An arginine flanked by two glutamates marked one side of the binding site on the DUF5659 domain-containing protein from Desulfuromonadia. Beyond that charged helix lay a loop with two consecutive prolines and a patch of beta strands. A nanobody was varied against this surface, and all the structures and binding effects described here were computed, not measured.

Target sequence: MKTFETESIDLAAFLTAAGNPPTVYLKPNASRALFEFTETEELREAIVSYERGAALPAKKLLTTRSALYREASRVVREGGGR

Starting nanobody: QVQLQESGGGLVQPGGSLRLSCAASGFTINGYGMSWVRQAPGEGREWVSYILLGVDITYYADSVKGRFTIARDNVKNTLYLLMDSLKSDDTAVYYCARHRWGTRGIKYDENYDVWGQGTQVTVSS

Folding the sequences together gives this model.
Amino acid sequence: MKTFETESIDLAAFLTAAGNPPTVYLKPNASRALFEFTETEELREAIVSYERGAALPAKKLLTTRSALYREASRVVREGGGR
Amino acid sequence: QVQLQESGGGLVQPGGSLRLSCAASGFTINGYGMSWVRQAPGEGREWVSYILLGVDITYYADSVKGRFTIARDNVKNTLYLLMDSLKSDDTAVYYCARHRWGTRGIKYDENYDVWGQGTQVTVSS
Repeated sequence: MKTFETESIDLAAFLTAAGNPPTVYLKPNASRALFEFTETEELREAIVSYERGAALPAKKLLTTRSALYREASRVVREGGGR
Repeated sequence: QVQLQESGGGLVQPGGSLRLSCAASGFTINGYGMSWVRQAPGEGREWVSYILLGVDITYYADSVKGRFTIARDNVKNTLYLLMDSLKSDDTAVYYCARHRWGTRGIKYDENYDVWGQGTQVTVSS
């Protein structure tokens, strides 16, 4: 199964709020978390929409971003998976 | 002690509705992604639904989309699965599970570190 990964929390929050489930992990010796998504047709369409300036409800986007930020922070503090 | 306890399963006719509950203790469910996973007789486990940590963003398997609703009650520290328009194919033991931070993918059983004991749902006429 192919995945799409990004360090951009803005892109990740958009993709998450648009219906694509994220996971968050840290590569060994990295200081920044990666946001991972399964690469589906829906995901590819969402990436294109983001690049074209698509709109989403602001509160949904902002609260999603805050949730992802909190998870990314925890993953970095704990050094990522085991 | 970290635990999940499912309840609310039972026998229901096709087209019926049921609400499953999953009470969490020893941790705050809002701090984790949470899933419902089901296992039919003689089958492997099938991921059903996921709710994101910290916000009510939800995802569903295609087989249940439009019929099932995952929800979280942070006051009761309880996860729910509201099941409508039930079919015989929905017959299974339903588990709730806690997604482990820093793991990759929400559909892999090994990425869940706390599991309930399961509750049986049987859809039969």

The arginine was the target's Arg74, and its neighbors were Glu71 and Glu78. Numbering runs sequentially along each chain, not by an antibody scheme. Each design was made from the best one so far, the parent, and compared with it.

The first design carried p.Gly102Arg in the binder's CDR3, where glycine had formed a backbone-to-backbone hydrogen bond with target Val24. After this mutation, the nanobody was predicted to bind far more loosely. It could not be placed reliably on the target, perhaps because such a close backbone approach left little room for a long side chain.

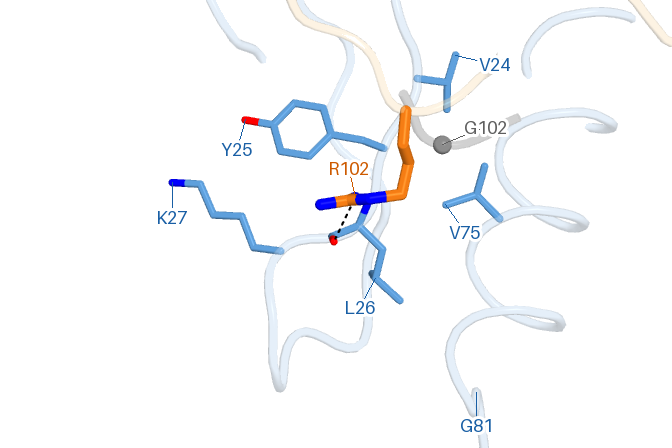
Binder p.Gly102Arg near target Val24, Tyr25 and Val75, with the old residue in gray, the new in orange and the target in blue. In every panel, a dashed line is a polar contact in that particular model; the text follows the consensus of the predictions, so the two can differ.

In p.Trp101Asp/p.Thr103Tyr, the binder exchanged a tryptophan that lay against target Arg74 and Glu78 and a threonine that grazed target Thr23 and Val24. With this pair, its affinity was expected to fall steeply. No trustworthy binding geometry emerged. An acid near the helix's glutamates may have been unwelcome, though the bulkier tyrosine could also have contributed.

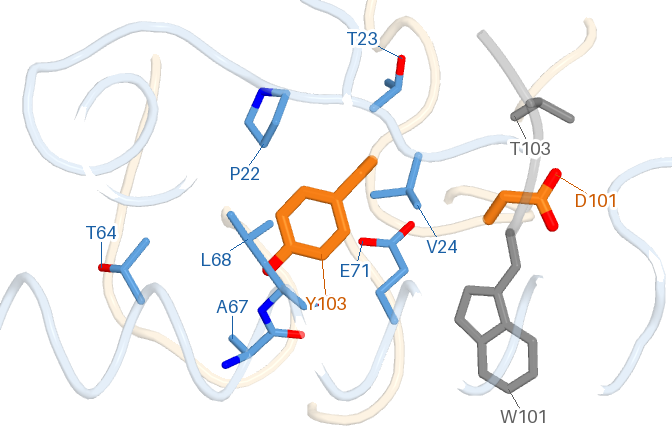
Binder p.Trp101Asp/p.Thr103Tyr overlaid on the parent's pose, near target Thr23, Val24 and Glu71.

In CDR1, p.Gly31Asp replaced a glycine whose backbone hydrogen-bonded to target Arg74. The computed binding outlook was positive, and this design became the parent. The contacts did not explain the gain: Asp31 only brushed Arg74, and binder His99 eased away from target Thr23.

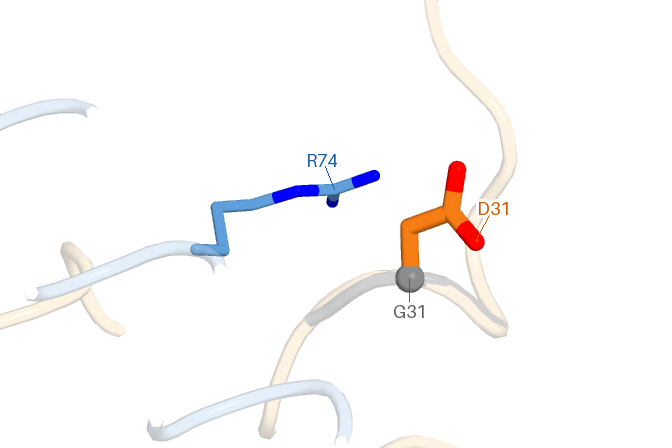
Binder p.Gly31Asp beside target Arg74.

Next came p.Trp101Arg/p.Thr103Ala, again replacing the tryptophan against target Arg74 and Glu78 and the threonine near Thr23 and Val24. The modelled effect was a tighter hold, and both mutations were carried forward. Arg101 formed salt bridges with target Glu71 and Glu78 and rested against Arg74 and Val75, while Ala103 made only faint contact. Pairing with the glutamates plausibly outweighed repulsion from Arg74, although the two mutations' contributions could not be separated.

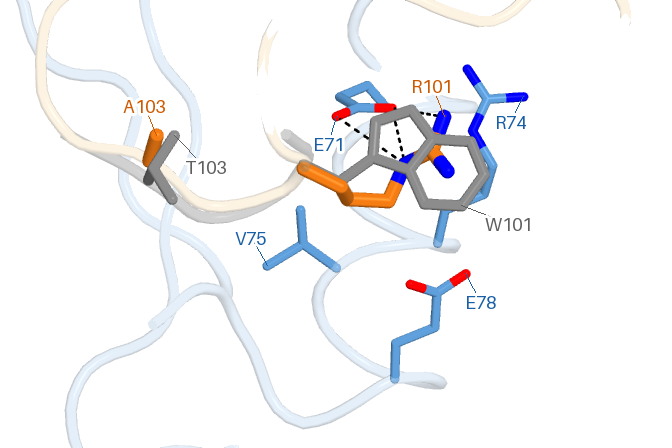
Binder p.Trp101Arg/p.Thr103Ala with target Glu71, Arg74, Val75 and Glu78.

The design p.Asp31Pro/p.Tyr59Phe changed an aspartate that skimmed target Glu71 and Arg74, along with a CDR2 tyrosine. That tyrosine covered the target loop from Gly19 to Pro21 and hydrogen-bonded to the backbone of Thr16 and Asn20. The pair left the nanobody a weaker predicted binder. Phe59 still covered the loop and reached Pro22, but had no hydroxyl for those bonds, and binder Ile57 lost target Thr64. The missing bonds were a likely cause, though Pro31, still peripheral, might have constrained CDR1.

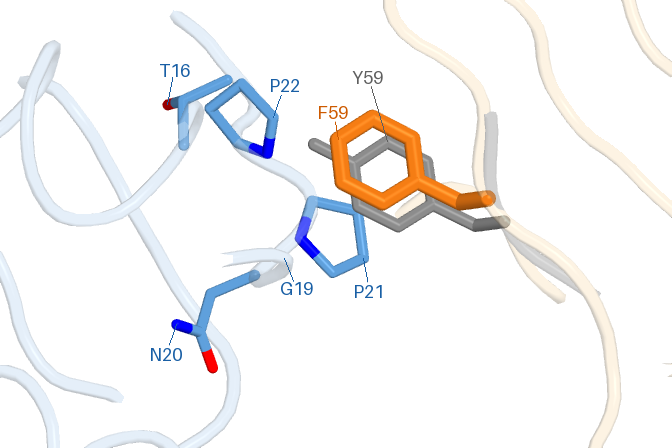
Binder p.Tyr59Phe with target Thr16 and the loop from Gly19 to Pro22.

The mutation p.His99Tyr enlarged a CDR3 residue that lightly touched target Thr23. After the swap, looser binding was predicted. Tyr99 engaged Thr23 no better, and binder Arg104 lost its packing against target Glu36, suggesting that the larger ring disturbed the rest of CDR3.

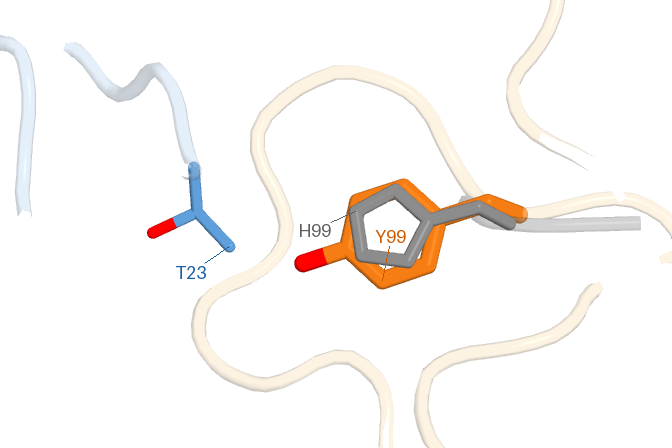
Binder p.His99Tyr next to target Thr23.

With p.Leu52Phe/p.Arg101Asn, the binder traded a CDR2 leucine resting on target Pro22 and the arginine bridging target Glu71 and Glu78. Its affinity was expected to drop sharply. Phe52 added contacts with target Ala67 and Leu68, while Asn101 touched Glu71 and Arg74 without any salt bridge. The extra aromatic surface apparently failed to make up for the lost charge pairing, and may have brought crowding of its own.

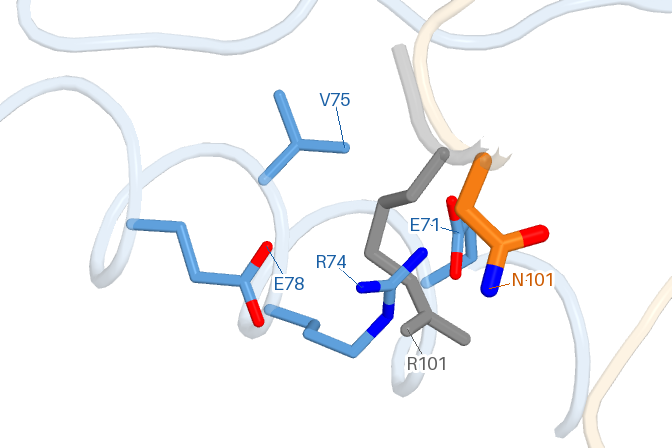
Binder p.Arg101Asn facing target Glu71, Arg74, Val75 and Glu78.

Both mutations in p.Ile57Leu/p.Tyr59Ser fell in CDR2, where isoleucine had leaned on target Lys60 and Thr64 and tyrosine had gripped the proline loop. The predicted outlook was strongly negative, and the model found no convincing placement for the binder. Serine kept a hydroxyl but was probably too short to reach the target backbone, and it had no ring to cover the loop. Leucine's share was unclear.

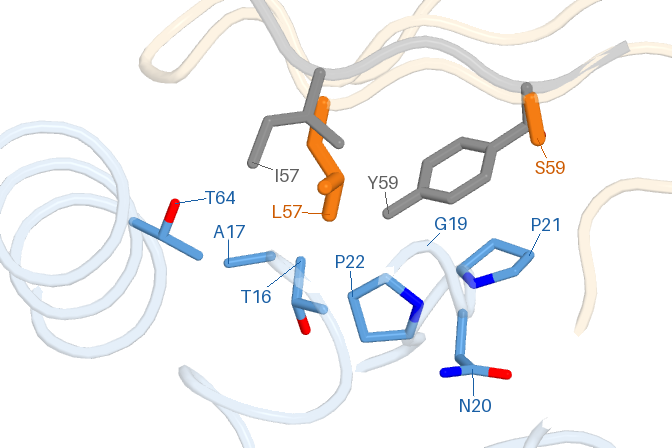
Binder p.Ile57Leu/p.Tyr59Ser overlaid on the parent's pose, near target Thr16, Asn20, Pro21 and Thr64.

On its own, p.Arg101Asp reversed the charge of the binder residue paired with target Glu71 and Glu78. The computed effect was a much looser hold. Asp101 formed a salt bridge with target Arg74, which also gained contacts from binder Asp31 and Tyr32. However, the new acid sat close to both glutamates, so their negative charge seemed to matter more here than the arginine between them.

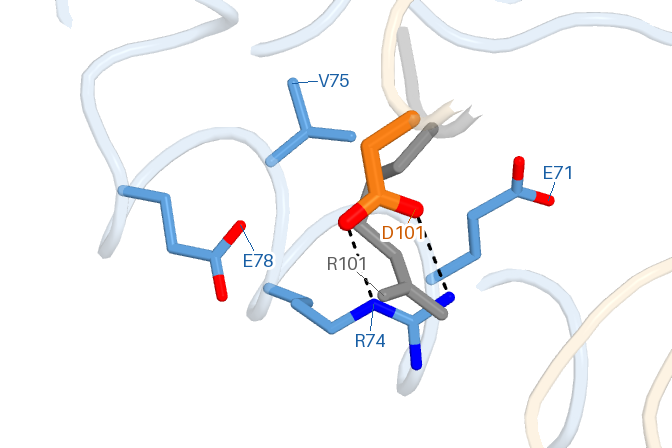
Binder p.Arg101Asp among target Glu71, Arg74, Val75 and Glu78.

The mutation p.Gly102Tyr put a ring on a residue that, in this parent, only skirted target Val24, Tyr25 and Val75. It left the nanobody a far weaker binder in the prediction. Tyr102 met target Tyr25, Leu26 and Val75 and made a backbone hydrogen bond to Arg74, but the binder shifted. Its Arg101 lost the Glu78 salt bridge and its packing against Glu71, and its Ile57 left target Thr64. Making room for the ring apparently cost better contacts elsewhere.

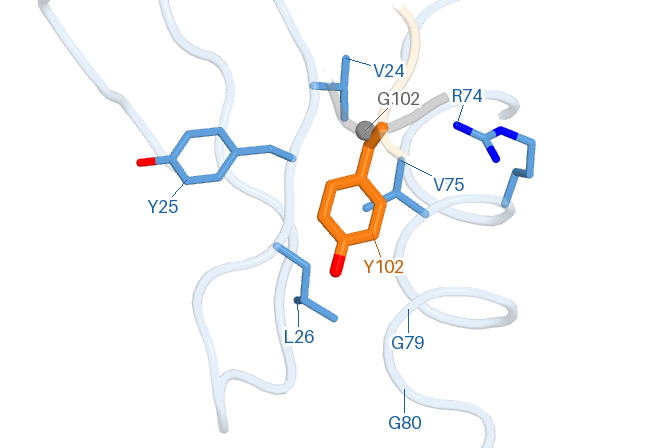
Binder p.Gly102Tyr with target Val24, Tyr25, Leu26, Arg74 and Val75.

In p.Val55Tyr/p.Arg104Lys, the outgoing CDR2 valine had touched target Thr63, while the CDR3 arginine had lain against target Tyr25 and formed salt bridges with Glu5 and Glu36. After these mutations, binding was predicted to be much looser, with no dependable pose. Lysine may have been unable to span both acids as arginine's broad guanidinium group did, or the tyrosine may have been too large.

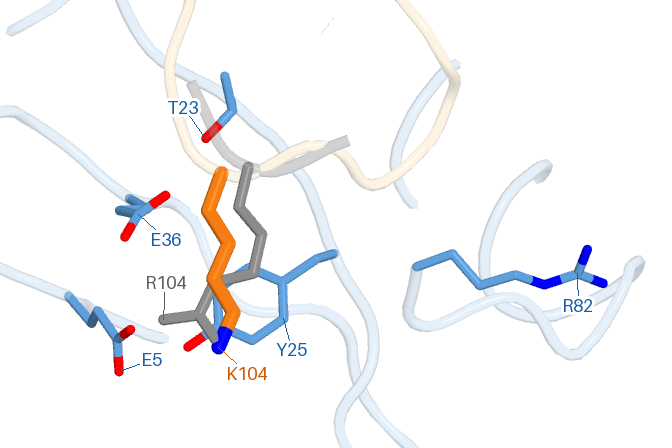
Binder p.Arg104Lys near target Glu5, Tyr25 and Glu36.

Back in CDR1, p.Asp31Gln removed the charge from a residue at the fringe of target Glu71 and Arg74. With glutamine there, affinity was expected to hold steady, and the parent was retained. Gln31 made equally slight contact, which suggested that a negative charge was not essential at this position.

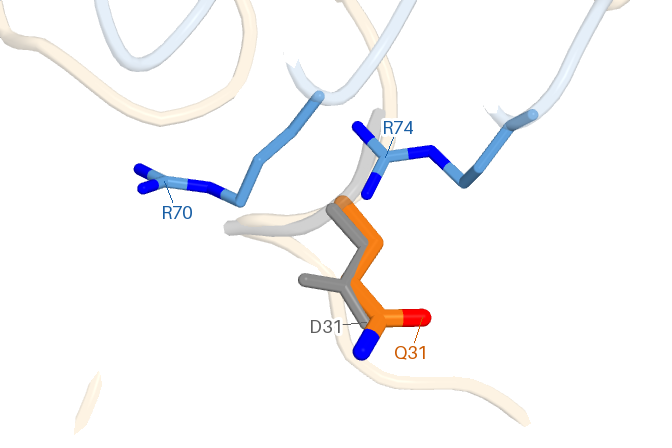
Binder p.Asp31Gln near target Arg70 and Arg74.

The design p.Arg101Gln put a neutral, fairly long side chain in place of the binder's link to target Glu71 and Glu78. The modelled outlook was negative. Gln101 stayed against target Arg74 and Val75, and the backbone of binder Asp31 gained a hydrogen bond to Arg74, but the salt bridges were gone. Neutralizing position 101 cost less than reversing its charge, as an electrostatic explanation would imply.

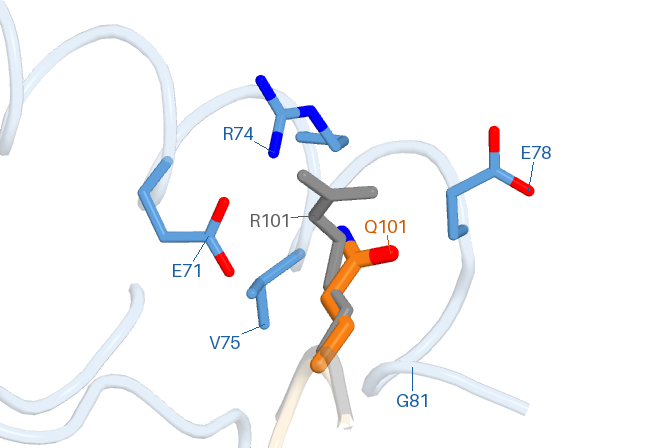
Binder p.Arg101Gln opposite target Glu71, Arg74, Val75 and Glu78.

Two binder isoleucines became smaller in p.Ile57Thr/p.Ile106Val, the first having contacted target Lys60 and Thr64 and the second Pro21. The predicted effect was a far looser grip. Thr57 moved onto target Thr16, Gly19 and Pro21 and hydrogen-bonded to the Thr16 backbone, while binder Tyr59 lost its own backbone partners. Val106 lost Pro21, which binder Tyr50 now touched. Threonine may have displaced Tyr59, though reduced packing at 106 could also have mattered.

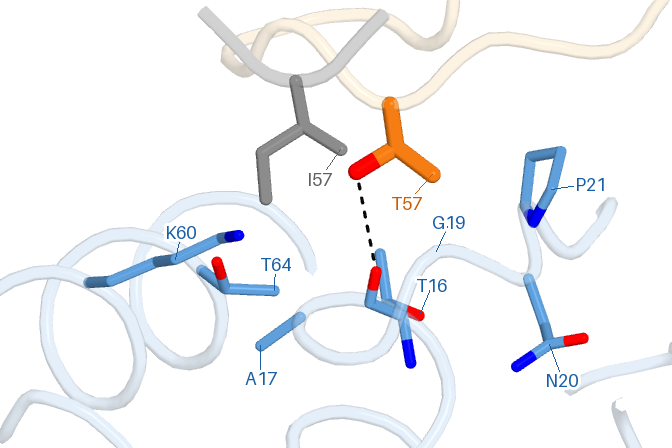
Binder p.Ile57Thr with target Thr16, Gly19, Pro21, Lys60 and Thr64.

The pair p.Tyr59Arg/p.Arg104Tyr swapped residue types between the binder's contact with the proline loop and its contact with target Glu5 and Glu36. This left a much weaker computed binder, whose position on the target was uncertain. Each patch had presumably lost a suitable partner, a flat ring for the loop and a positive charge for the acids.

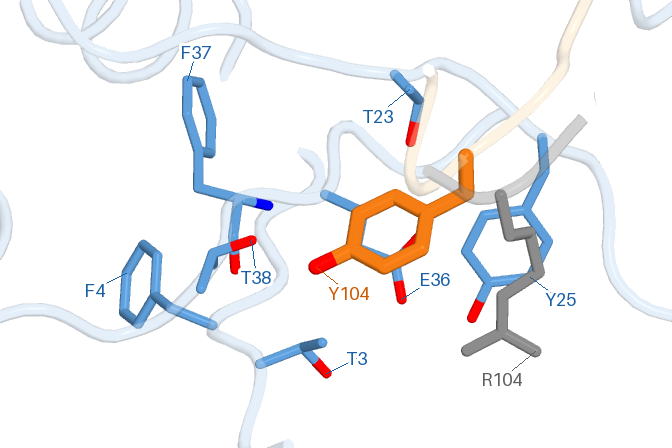
Binder p.Arg104Tyr overlaid on the parent's pose, near target Thr23, Tyr25 and Glu36.

In p.Tyr59Phe/p.His99Arg, the tyrosine bonded to target Thr16 and Asn20 changed together with the histidine that grazed target Thr23. Afterward, the nanobody was predicted to bind far less tightly. Arg99 settled against Thr23, and Phe59 kept the loop packing without the hydrogen bonds. Both designs containing Phe59 had now lost ground, which pointed to the hydroxyl, although neither tested it alone.

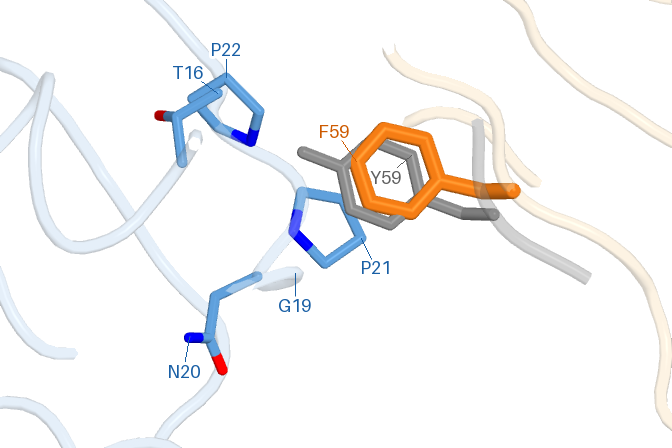
Binder p.Tyr59Phe beside target Thr16, Gly19, Asn20, Pro21 and Pro22.

The mutation p.Arg100Ser shortened a CDR3 residue that had no consistent contact with the target. With serine in place, affinity was expected to stay about level, and the parent remained. Ser100 found no lasting partner either, suggesting that positive charge in CDR3 counted mainly where it met a target acid.

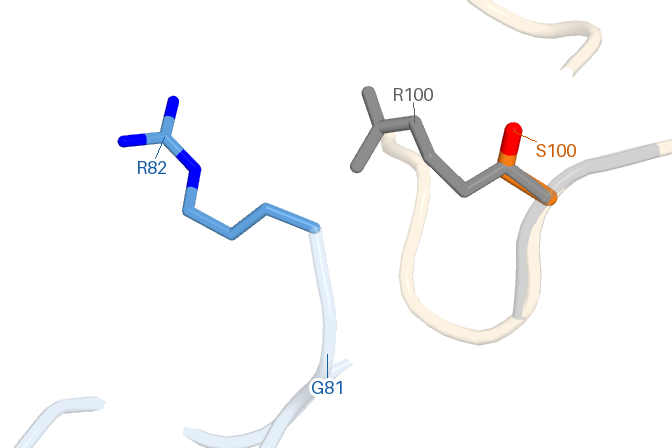
Binder p.Arg100Ser with target Gly81 and Arg82.

The design p.Leu53Pro/p.Ile106Leu altered a CDR2 leucine against target Glu71 and a CDR3 isoleucine against target Pro21. The predicted outlook was positive, and both mutations were kept. Pro53 retained Glu71, while Leu106 reached Thr23 as well as Pro21. Binder Asp31 gained a backbone hydrogen bond to target Arg74, and binder Leu52 and Tyr59 picked up target Thr16 and Pro22 respectively, though Ile57 lost Thr64. A stiffer CDR2, a better-fitting leucine or both may have improved the seating.

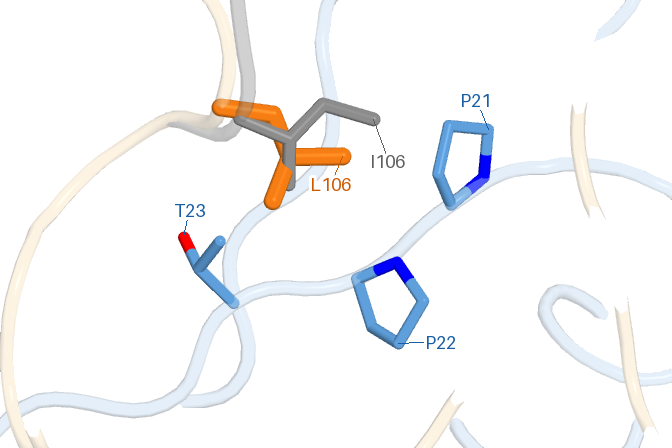
Binder p.Ile106Leu alongside target Pro21, Pro22 and Thr23.

That design was the best overall. It carried p.Gly31Asp/p.Leu53Pro/p.Trp101Arg/p.Thr103Ala/p.Ile106Leu, had a confidently modelled interface and was predicted to bind far better than the starting nanobody.

Final sequence: QVQLQESGGGLVQPGGSLRLSCAASGFTINDYGMSWVRQAPGEGREWVSYILPGVDITYYADSVKGRFTIARDNVKNTLYLLMDSLKSDDTAVYYCARHRRGARGLKYDENYDVWGQGTQVTVSS

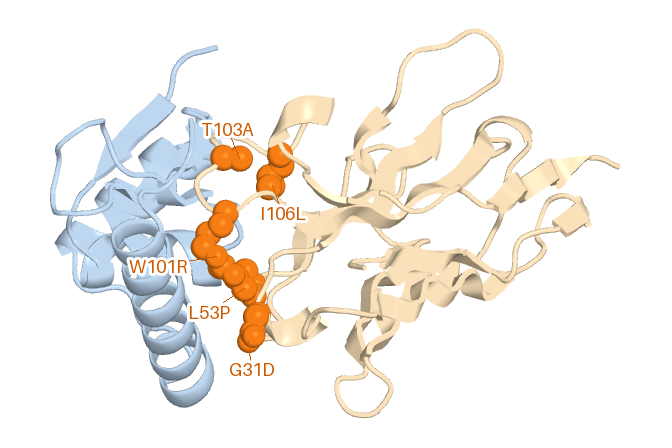
The whole final complex, with the target in pale blue, the binder in pale orange and the side chains that differ from the start as orange spheres.

Against this target, the predictions favored two well-placed arginines in the binder's CDR3. The clearest case was Arg101, which bridged target Glu71 and Glu78 and outperformed both a neutral and an acidic replacement. Arg104 paired similarly with target Glu5 and Glu36. At the proline loop, the predictions favored binder Tyr59, with its ring on the loop and its hydroxyl reaching the target backbone. Hydrophobic residues at binder positions 52, 53, 55, 57 and 106 completed the packing. These positions, like 59 and 104, were only ever changed in pairs, so their individual preferences were less certain.

The predictions also favored keeping glycine at binder position 102 and histidine at 99. Aspartate and glutamine served about equally at 31, and position 100 tolerated serine. The changes to avoid were an acid at 101, bulk at 102 and, more tentatively, anything that removed Arg104 or the hydrogen bonds of Tyr59. New contacts did not rescue predicted binding when they came at the expense of those salt bridges and hydrogen bonds.